User: An asparagine on a strand of the target, a DUF3617 domain-containing protein from an unclassified Sphingomonas, lies right under a helix of an 81-residue minibinder.

Target: MRLGNWARPAVAGVFFCASATVVASPAAAPAVAVFGQIEPGQWQLREADSTALPRLICISDPDSLVQFQHPGMQCSRVVLQDQPRAATVNYTCPGVGNGRTTIRIETPKSFHLDTQGIASGAPFEMAFEARRMGPCSSAGR

Starting binder: DQEKKFKEFLEAEKKVLEKLKGKNDEEIIEILKNFKVLSEKEFEKFVKYIYEAKDEKKKKHSLQIFINHAIIEYFFYLKKQ

Modelled complex:
């Protein structure tokens, strides 16, 4: 009952507002915890069980990793697991396909991504180890 | 919230697997068409993919992936009800 009326110690934090608000971002918290731990930038993705060379991608919005095989499409999502360092998200793009993506944070500069689904009439199943390389080149103008 | 959604997903899984119980591959393919994971044209591509598979293990694996994703599609259908 007391938490309901004062669940935002932000009013009590009014007395600490100057210090807390200086640090706090005005942006809304990510819907899924792992996305707040994936710093935007250039990431190297190495496919599991593969001798192919790693590829570099620029991650500007970590949320986009969910639809790795359906980029840019307007799809519905359901989060099945949302823990500090692990998430599982199902998504559907009606008539086109759907997928399930699992992200696990390993270190501040590395994560593991599994994604499987149906795209373009075919199944896909992929796993990547991602490591952060630095800022995306030329992107920050 | 996540615990409730996870339980709803397990219920969707159970319902789909009951529909497929005791069915052969051809019957399963016909049932999966009705889940609307893919458009009719895209589903025809998937059927071709299945029948052109080189070996039975790859065929079965591809079908299992589709079953997993029919469950996902059914889960979204149930949430609209």
């Amino acid at each position: 009952m007391r938490l309901g009326n004062w669940a935002r110690p932000a009013v009590a934090g009014v007395f600490f507002c100057a210090s807390a608000t200086v640090v706090a971002s005005p942006a809304a918290a990510p819907a899924v915890a792992v996305f707040g731990q994936i710093e935007p930038g250039q990431w190297q993705l190495r496919e599991a069980d593969s001798t192919a060379l790693p590829r570099l991608i620029c991650i500007s919005d970590p949320d986009s990793l969910v639809q790795f095989q359906h980029p840019g499409m307007q799809c519905s999502r359901v989060v099945l697991q949302d823990q500090p360092r692990a998430a599982t998200v199902n998504y559907t793009c009606p008539g086109v396909g759907n997928g399930r993506t699992t992200i696990r944070i390993e270190t501040p500069k590395s994560f593991h991504l599994d994604t499987q689904g149906i795209a373009s009439g075919a199944p896909f199943e992929m796993a990547f180890e991602a490591r952060r390389m630095g800022p995306c080149s030329s992107a920050g103008r | 919230d996540q615990e409730k959604k996870f339980k709803e997903f397990l219920e969707a899984e159970k319902k789909v697997l009951e529909k497929l119980k005791g069915k052969n591959d051809e019957e399963i393919i016909e049932i999966l068409k009705n889940f609307k994971v893919l458009s009719e044209k895209e589903f025809e591509k998937f059927v071709k993919y299945i029948y052109e598979a080189k070996d039975e293990k790859k065929k079965k694996h591809s079908l299992q992936i589709f079953i997993n994703h029919a469950i996902i599609e059914y889960f979204f259908y149930l949430k609209k009800q």

What surrounds it?

Advisor: That is target N98, which hydrogen-bonds to H69 and E73 on binder helix 4. This helix lies across the target's strands, while helix 1 meets target V78 and L80, and helix 3 meets target A122 and P123. All structures and binding outcomes here are computational estimates, and none has been measured.

User: The start is our first incumbent, the design to beat. K5 rests on target V78, loop residue K36 has no steady contact, and H69 touches target N98, G117 and I118. Which way does binding move with K5L+K36V+H69F?

Advisor: Predicted binding stays about level, so the incumbent remains. L5 still meets V78, and V36 stays free. F69 packs against target G97, N98 and I118, with a backbone hydrogen bond to N98. That may offset the lost histidine bond.

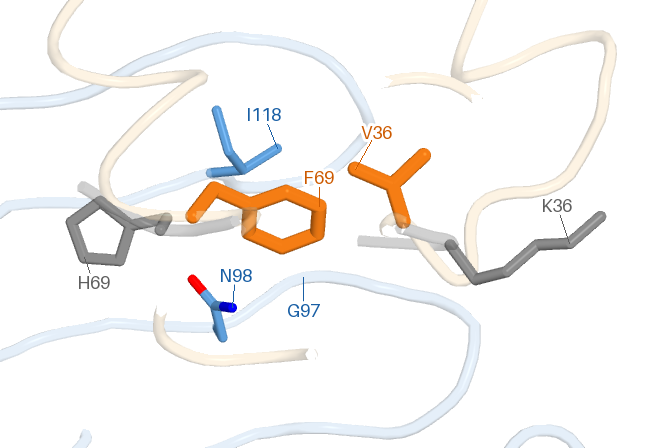
H69F+K36V near target G97, N98 and I118, with the old binder overlaid on the new pose, old side chains gray, new ones orange and target residues blue. Only one of the repeated predictions is pictured each time, with dashes for its possible hydrogen bonds; a bond that most other predictions lack is treated as absent in the text.

User: F46 on helix 3 grazes target G121, while F76 on helix 4 covers target S76, R77, V78, Y91 and T92. Does F46H+F76H weaken the interaction?

Advisor: Yes, the predicted interaction is weaker, and no reliable pose emerges. Histidine may be too small and polar for the patch beneath F76, though either mutation could be responsible.

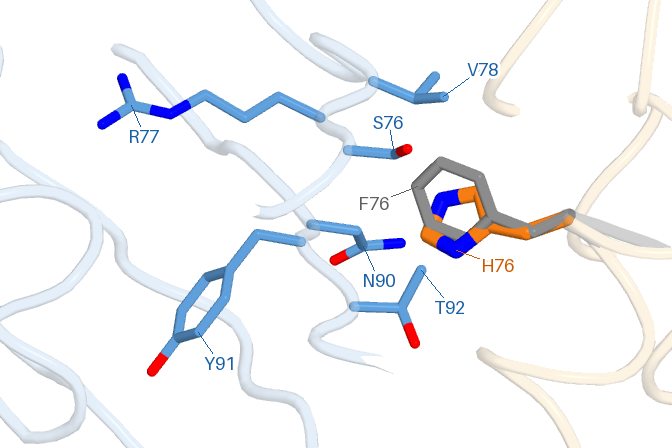
F76H placed on the earlier pose, beside target S76, R77, V78, N90, Y91 and T92.

User: On helix 1, Q2 brushes target V79 and D82, and F6 brushes target L80. Does Q2K+F6R bind better than the incumbent?

Advisor: Yes, predicted binding improves greatly, making this the incumbent. K2 forms a salt bridge with target D82, hydrogen-bonds to the A31 backbone and leans on V79. R6 lies against L80, and binder K45 gains a bond to the target's S120 backbone. Charge pairing plausibly helps, but neither mutation is tested alone.

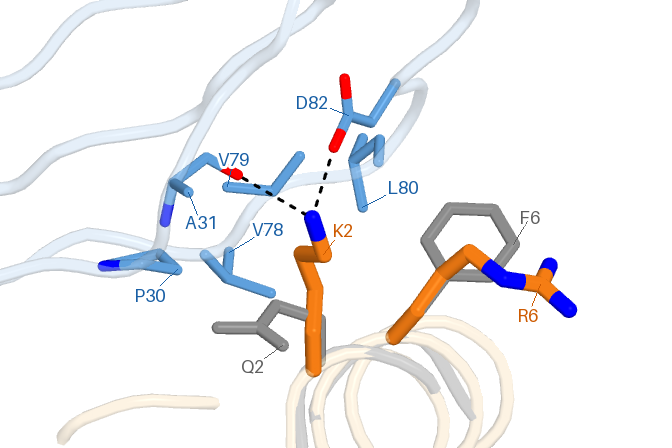
Q2K+F6R near target A31, V79, L80 and D82, with the old binder overlaid on the new pose.

User: Loop residue L38 scarcely reaches target I118, and Y49 on helix 3 rests on target P123. What affinity change is expected for L38F+Y49L?

Advisor: A large predicted decrease, with no dependable pose. Aromatic rings stack well on proline, so losing the tyrosine may matter, as may the added bulk in the loop.

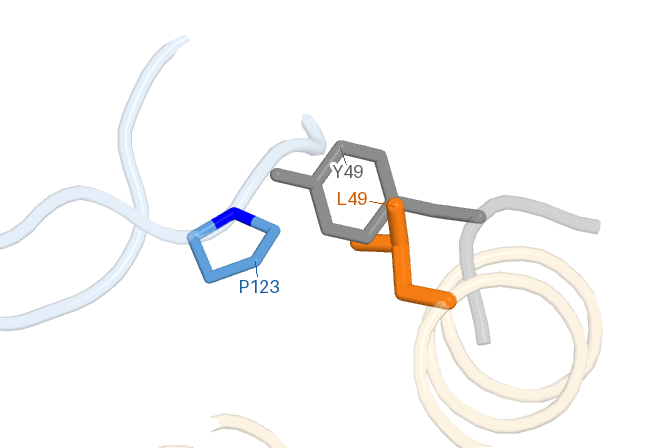
Y49L beside target P123.

User: F9 on helix 1 covers target V78 and L80, and E42 on helix 3 skims target G95, V96 and G121. Does F9T+E42Q disrupt association?

Advisor: Yes, severely, according to the prediction, which cannot place the binder with confidence. Threonine probably covers those hydrophobic side chains poorly, although E42Q may contribute.

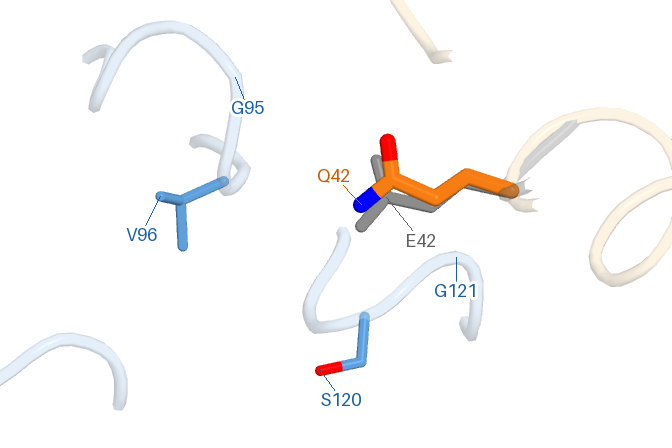
E42Q placed on the earlier pose, near target G95, V96, S120 and G121.

User: S62 on helix 4 grazes target P123, and F76 spans target S76, R77, V78 and T92. In which direction does S62Q+F76I move binding?

Advisor: Sharply downward, as modelled. Q62 only brushes target P123 and E125, and I76 keeps just T92. Binder H69 loses packing and a backbone bond with target N98, and E73 loses its bond to T92. The broad ring at 76 may be what seats this stretch of helix.

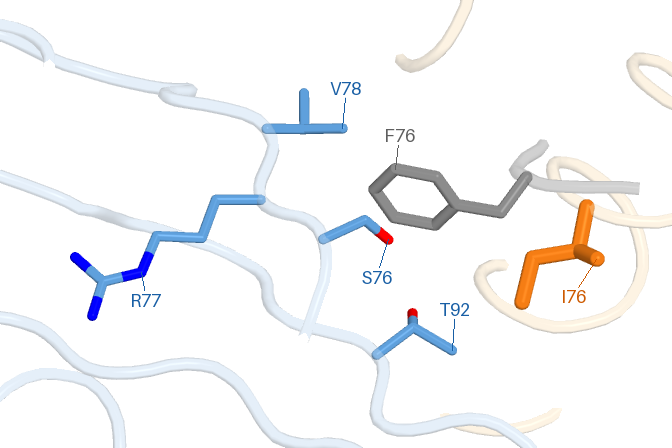
F76I beside target S76, R77, V78 and T92.

User: K2 engages target A31, V79 and D82, while K15 on the same helix has no steady partner. Does K2Q+K15E weaken the interaction?

Advisor: No, the predicted interaction tightens, and both mutations enter the incumbent. Q2 keeps V79 and hydrogen-bonds to D82. Binder H61 and Y77 gain packing against target E125 and T92, respectively. E15 makes no steady contact, so the mutated residues' own contacts do not explain the gain.

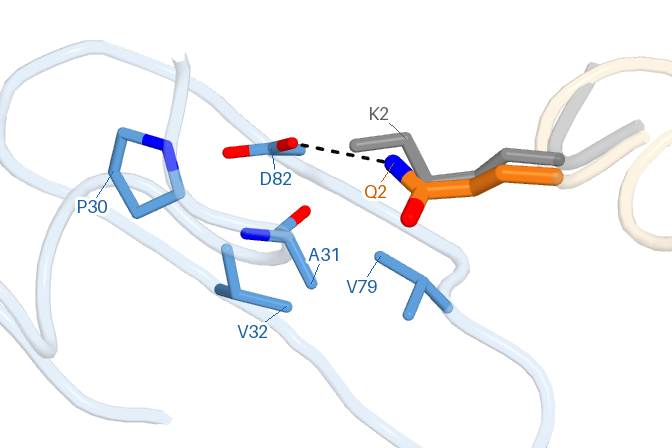
K2Q near target A31, V79 and D82.

User: R6 lies on target L80, and Y77 on helix 4 meets target T92. Does R6W+Y77N improve on the incumbent?

Advisor: No, computed binding declines steeply. W6 packs against target L80 and Q81 and bonds to the L80 backbone, but N77 loses contact and the pose shifts. Binder V37 and L38 now reach target G97 and I118, while Q2 lets go and K5 loses a bond to the target's R77 backbone. The new contacts apparently cannot make up for those displaced.

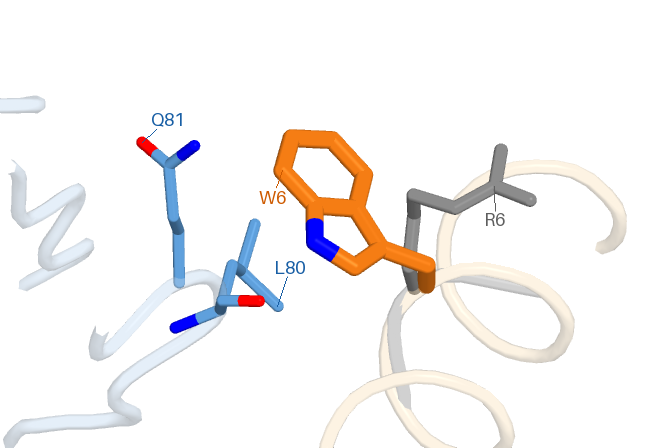
R6W near target L80 and Q81, with the old binder overlaid on the new pose.

User: F9 sits on target V78 and L80, and K45 on helix 3 bonds to the target's S120 backbone and touches G121. What should F9H+K45L do to affinity?

Advisor: A decrease is predicted. H9 retains its packing and adds a hydrogen bond to target N90, while L45 keeps only G121. Binder Q2, H61 and Y77 also lose contacts. Likely costs are the missing S120 bond and a polar ring on a hydrophobic patch.

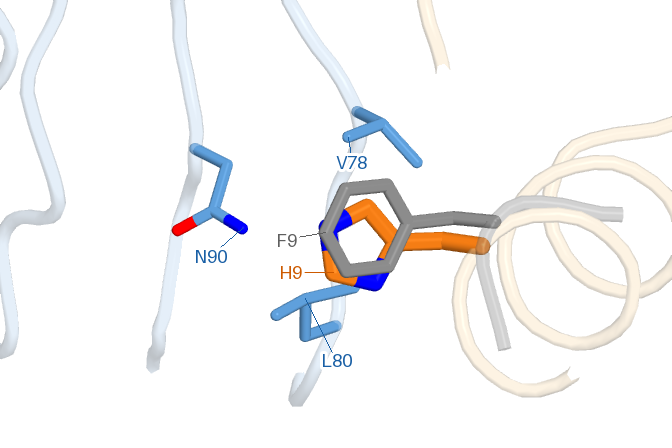
F9H beside target V78, L80 and N90.

User: F46 now nestles against target I118, G121 and P123, and F76 covers target S76, R77, V78 and T92. Does F46Y+F76P disrupt association?

Advisor: Yes, predicted association suffers badly, leaving no trustworthy pose. Proline removes the ring and lacks the backbone hydrogen a helix needs, a plausible cause, though the tyrosine may also hurt.

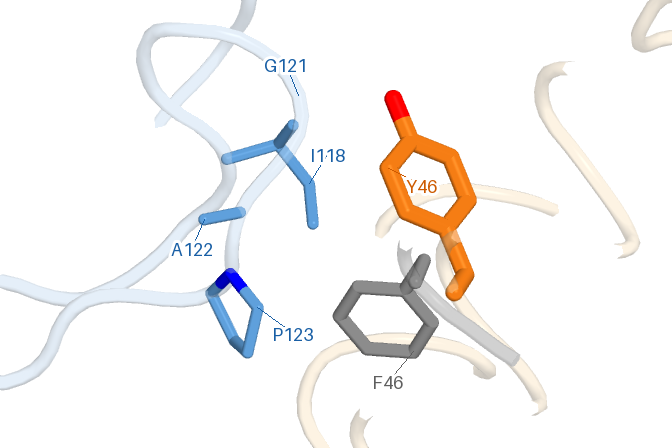
F46Y beside target I118, G121, A122 and P123.

User: With R6 on target L80 and F46 on target I118, G121 and P123, which way does R6I+F46M take binding?

Advisor: Downward, in the prediction. I6 keeps L80, but M46 loses G121, and binder Q2 and K5 lose their bonds to target D82 and R77. Flexible methionine may fill the site less well than a ring, or isoleucine may unsettle helix 1.

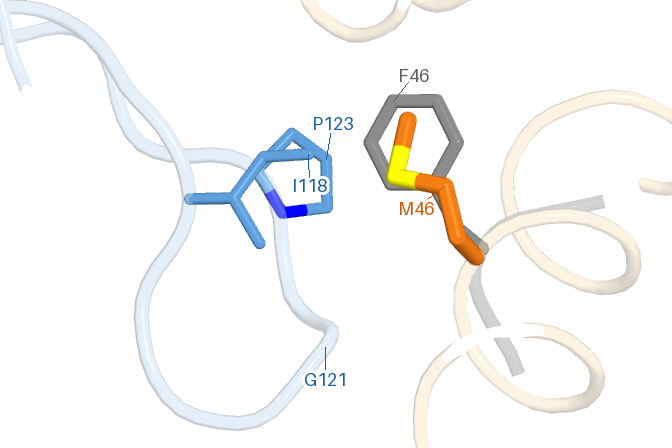
F46M beside target I118, G121 and P123.

User: F46 has those same partners. On helix 4, H61 bonds to target E125 and F75 touches target V78. Does F46Y+H61F+F75R weaken the interaction?

Advisor: Yes, the modelled interaction is far weaker, with no convincing pose. Each mutation could contribute: Y46 adds a hydroxyl at a largely nonpolar site, F61 cannot replace histidine's hydrogen bond, and R75 brings charge toward a valine.

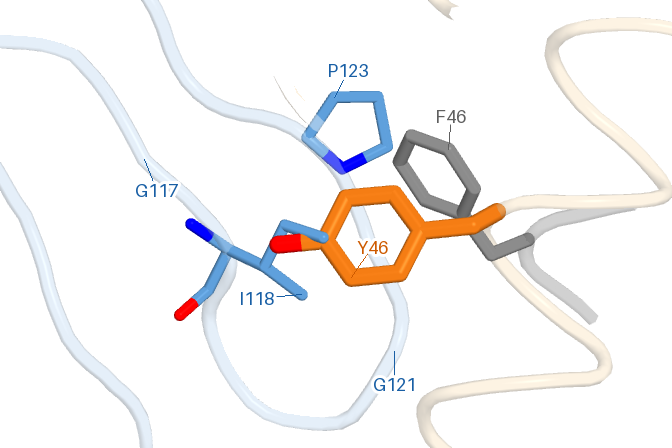
F46Y placed on the earlier pose, near target G117, I118, G121 and P123.

User: Q2 contacts target V79 and D82, S62 has no steady contact, and H69 bonds to target N98 and touches I118. Does Q2K+S62V+H69F bind better than the incumbent?

Advisor: Yes, predicted binding improves, and all three mutations carry forward. K2 regains the D82 salt bridge and its bond to target A31, and V62 grazes target P123. F69 covers target G97, N98 and I118, keeping the backbone bond to N98. Credit is uncertain, since H69F appears in the level first round, and round seven improves while giving up K2.

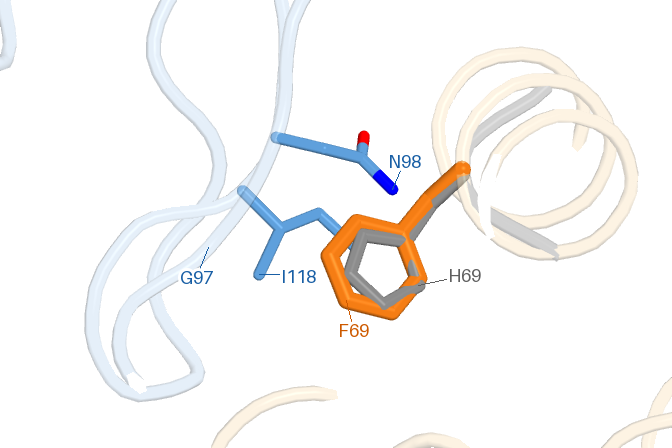
H69F beside target G97, N98 and I118.

User: K2 holds target A31, V79 and D82, F9 covers target V78 and L80, and Y49 meets target A122 and P123. What affinity change is expected from K2D+F9V+Y49I?

Advisor: A large computed decrease, and the binder's placement is uncertain. Aspartate probably repels D82, while two rings give way to smaller branched side chains.

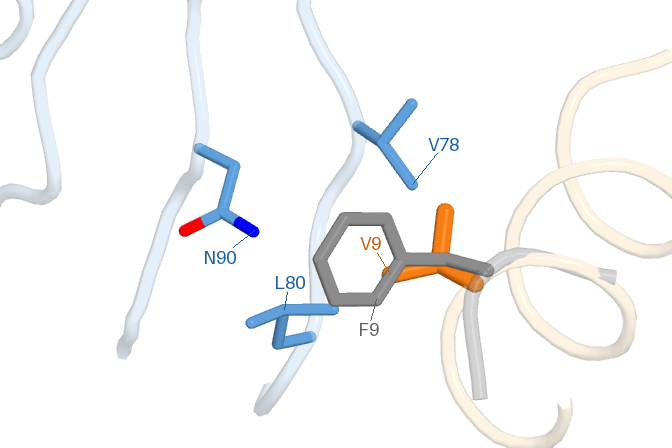
F9V beside target V78, L80 and N90.

User: F9 covers the same pair, F46 packs at target I118, G121 and P123 with a backbone bond to G121, and E73 bonds to target T92 and N98. Does F9V+F46Y+E73L disrupt association?

Advisor: Yes, heavy disruption is predicted, without a credible pose. Leucine cannot make E73's hydrogen bonds, but F9V and F46Y both appear in other large losses, so the cause stays open.

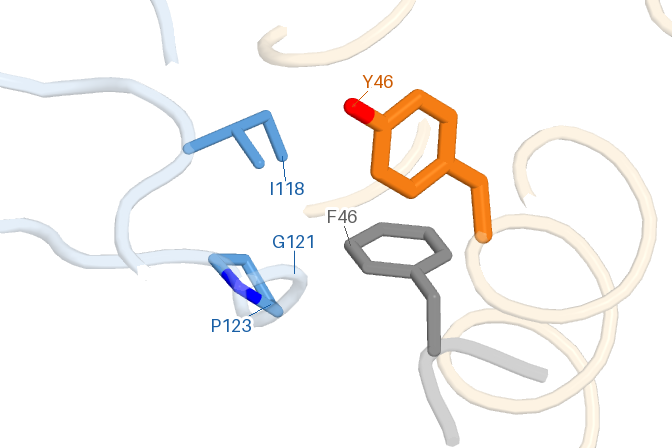
F46Y beside target I118, G121 and P123.

User: E42 now rests against target S120 and G121, and H61 bonds to and packs against target E125. Which direction does binding take with E42V+H61E?

Advisor: Steeply downward in the prediction, with no reliable pose. Repulsion between E61 and E125 is a reasonable guess, and valine may also suit helix 3 poorly.

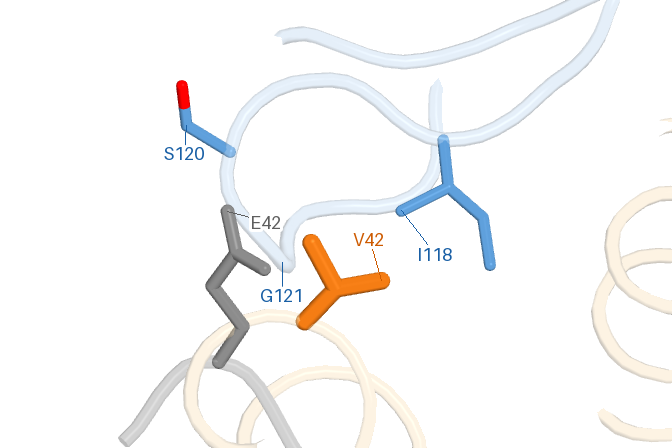
E42V placed on the earlier pose, near target I118, S120 and G121.

User: F46 touches target I118, G121 and P123, and F69 touches target G97, N98 and I118. Does F46V+F69Q weaken the interaction?

Advisor: Yes, it is predicted to weaken. V46 loses P123 and the backbone bond to G121, while Q69 loses G97 but keeps its backbone bond to N98. Both still reach I118, suggesting that the rings' wider coverage matters.

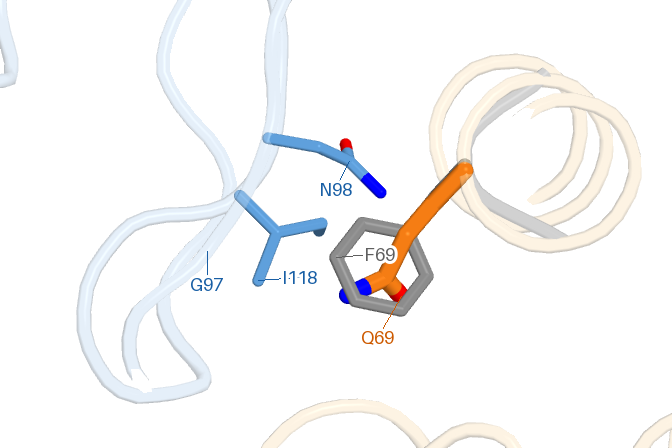
F69Q beside target G97, N98 and I118.

User: Which design comes out best, and what does this target want?

Advisor: The incumbent from round thirteen, which differs from the start by Q2K+F6R+K15E+S62V+H69F. It is predicted to bind far better than the start, through a confidently modelled interface.

Final binder: DKEKKRKEFLEAEKEVLEKLKGKNDEEIIEILKNFKVLSEKEFEKFVKYIYEAKDEKKKKHVLQIFINFAIIEYFFYLKKQ

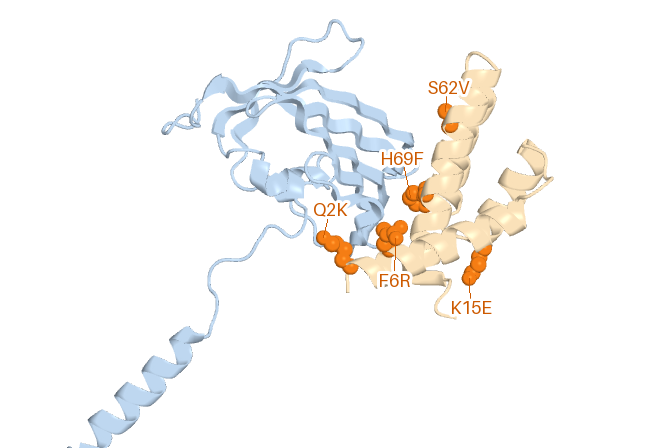
The final complex, with the target pale blue, the binder pale orange and side chains that differ from the start as orange spheres.

The predictions favor aromatic rings spread across the target's strands: binder F9 on target V78 and L80, F46 on I118, G121 and P123, Y49 on A122 and P123, and F76 on S76, R77, V78 and T92. Over target N98, binder position 69 accepts histidine or phenylalanine, with phenylalanine in the best design.

Around those rings, they favor matched polar partners: lysine or glutamine at binder position 2 for target D82, K45 for the S120 backbone, H61 for E125, and E73 for T92 and N98. The leading designs also keep binder R6 against target L80.

They disfavor shrinking the rings at binder positions 9, 46, 49 and 76 or making them more polar, tyrosine at 46 included, as well as proline in helix 4 and acids facing target D82 or E125. Every round combines mutations, so these preferences for single positions remain inferences.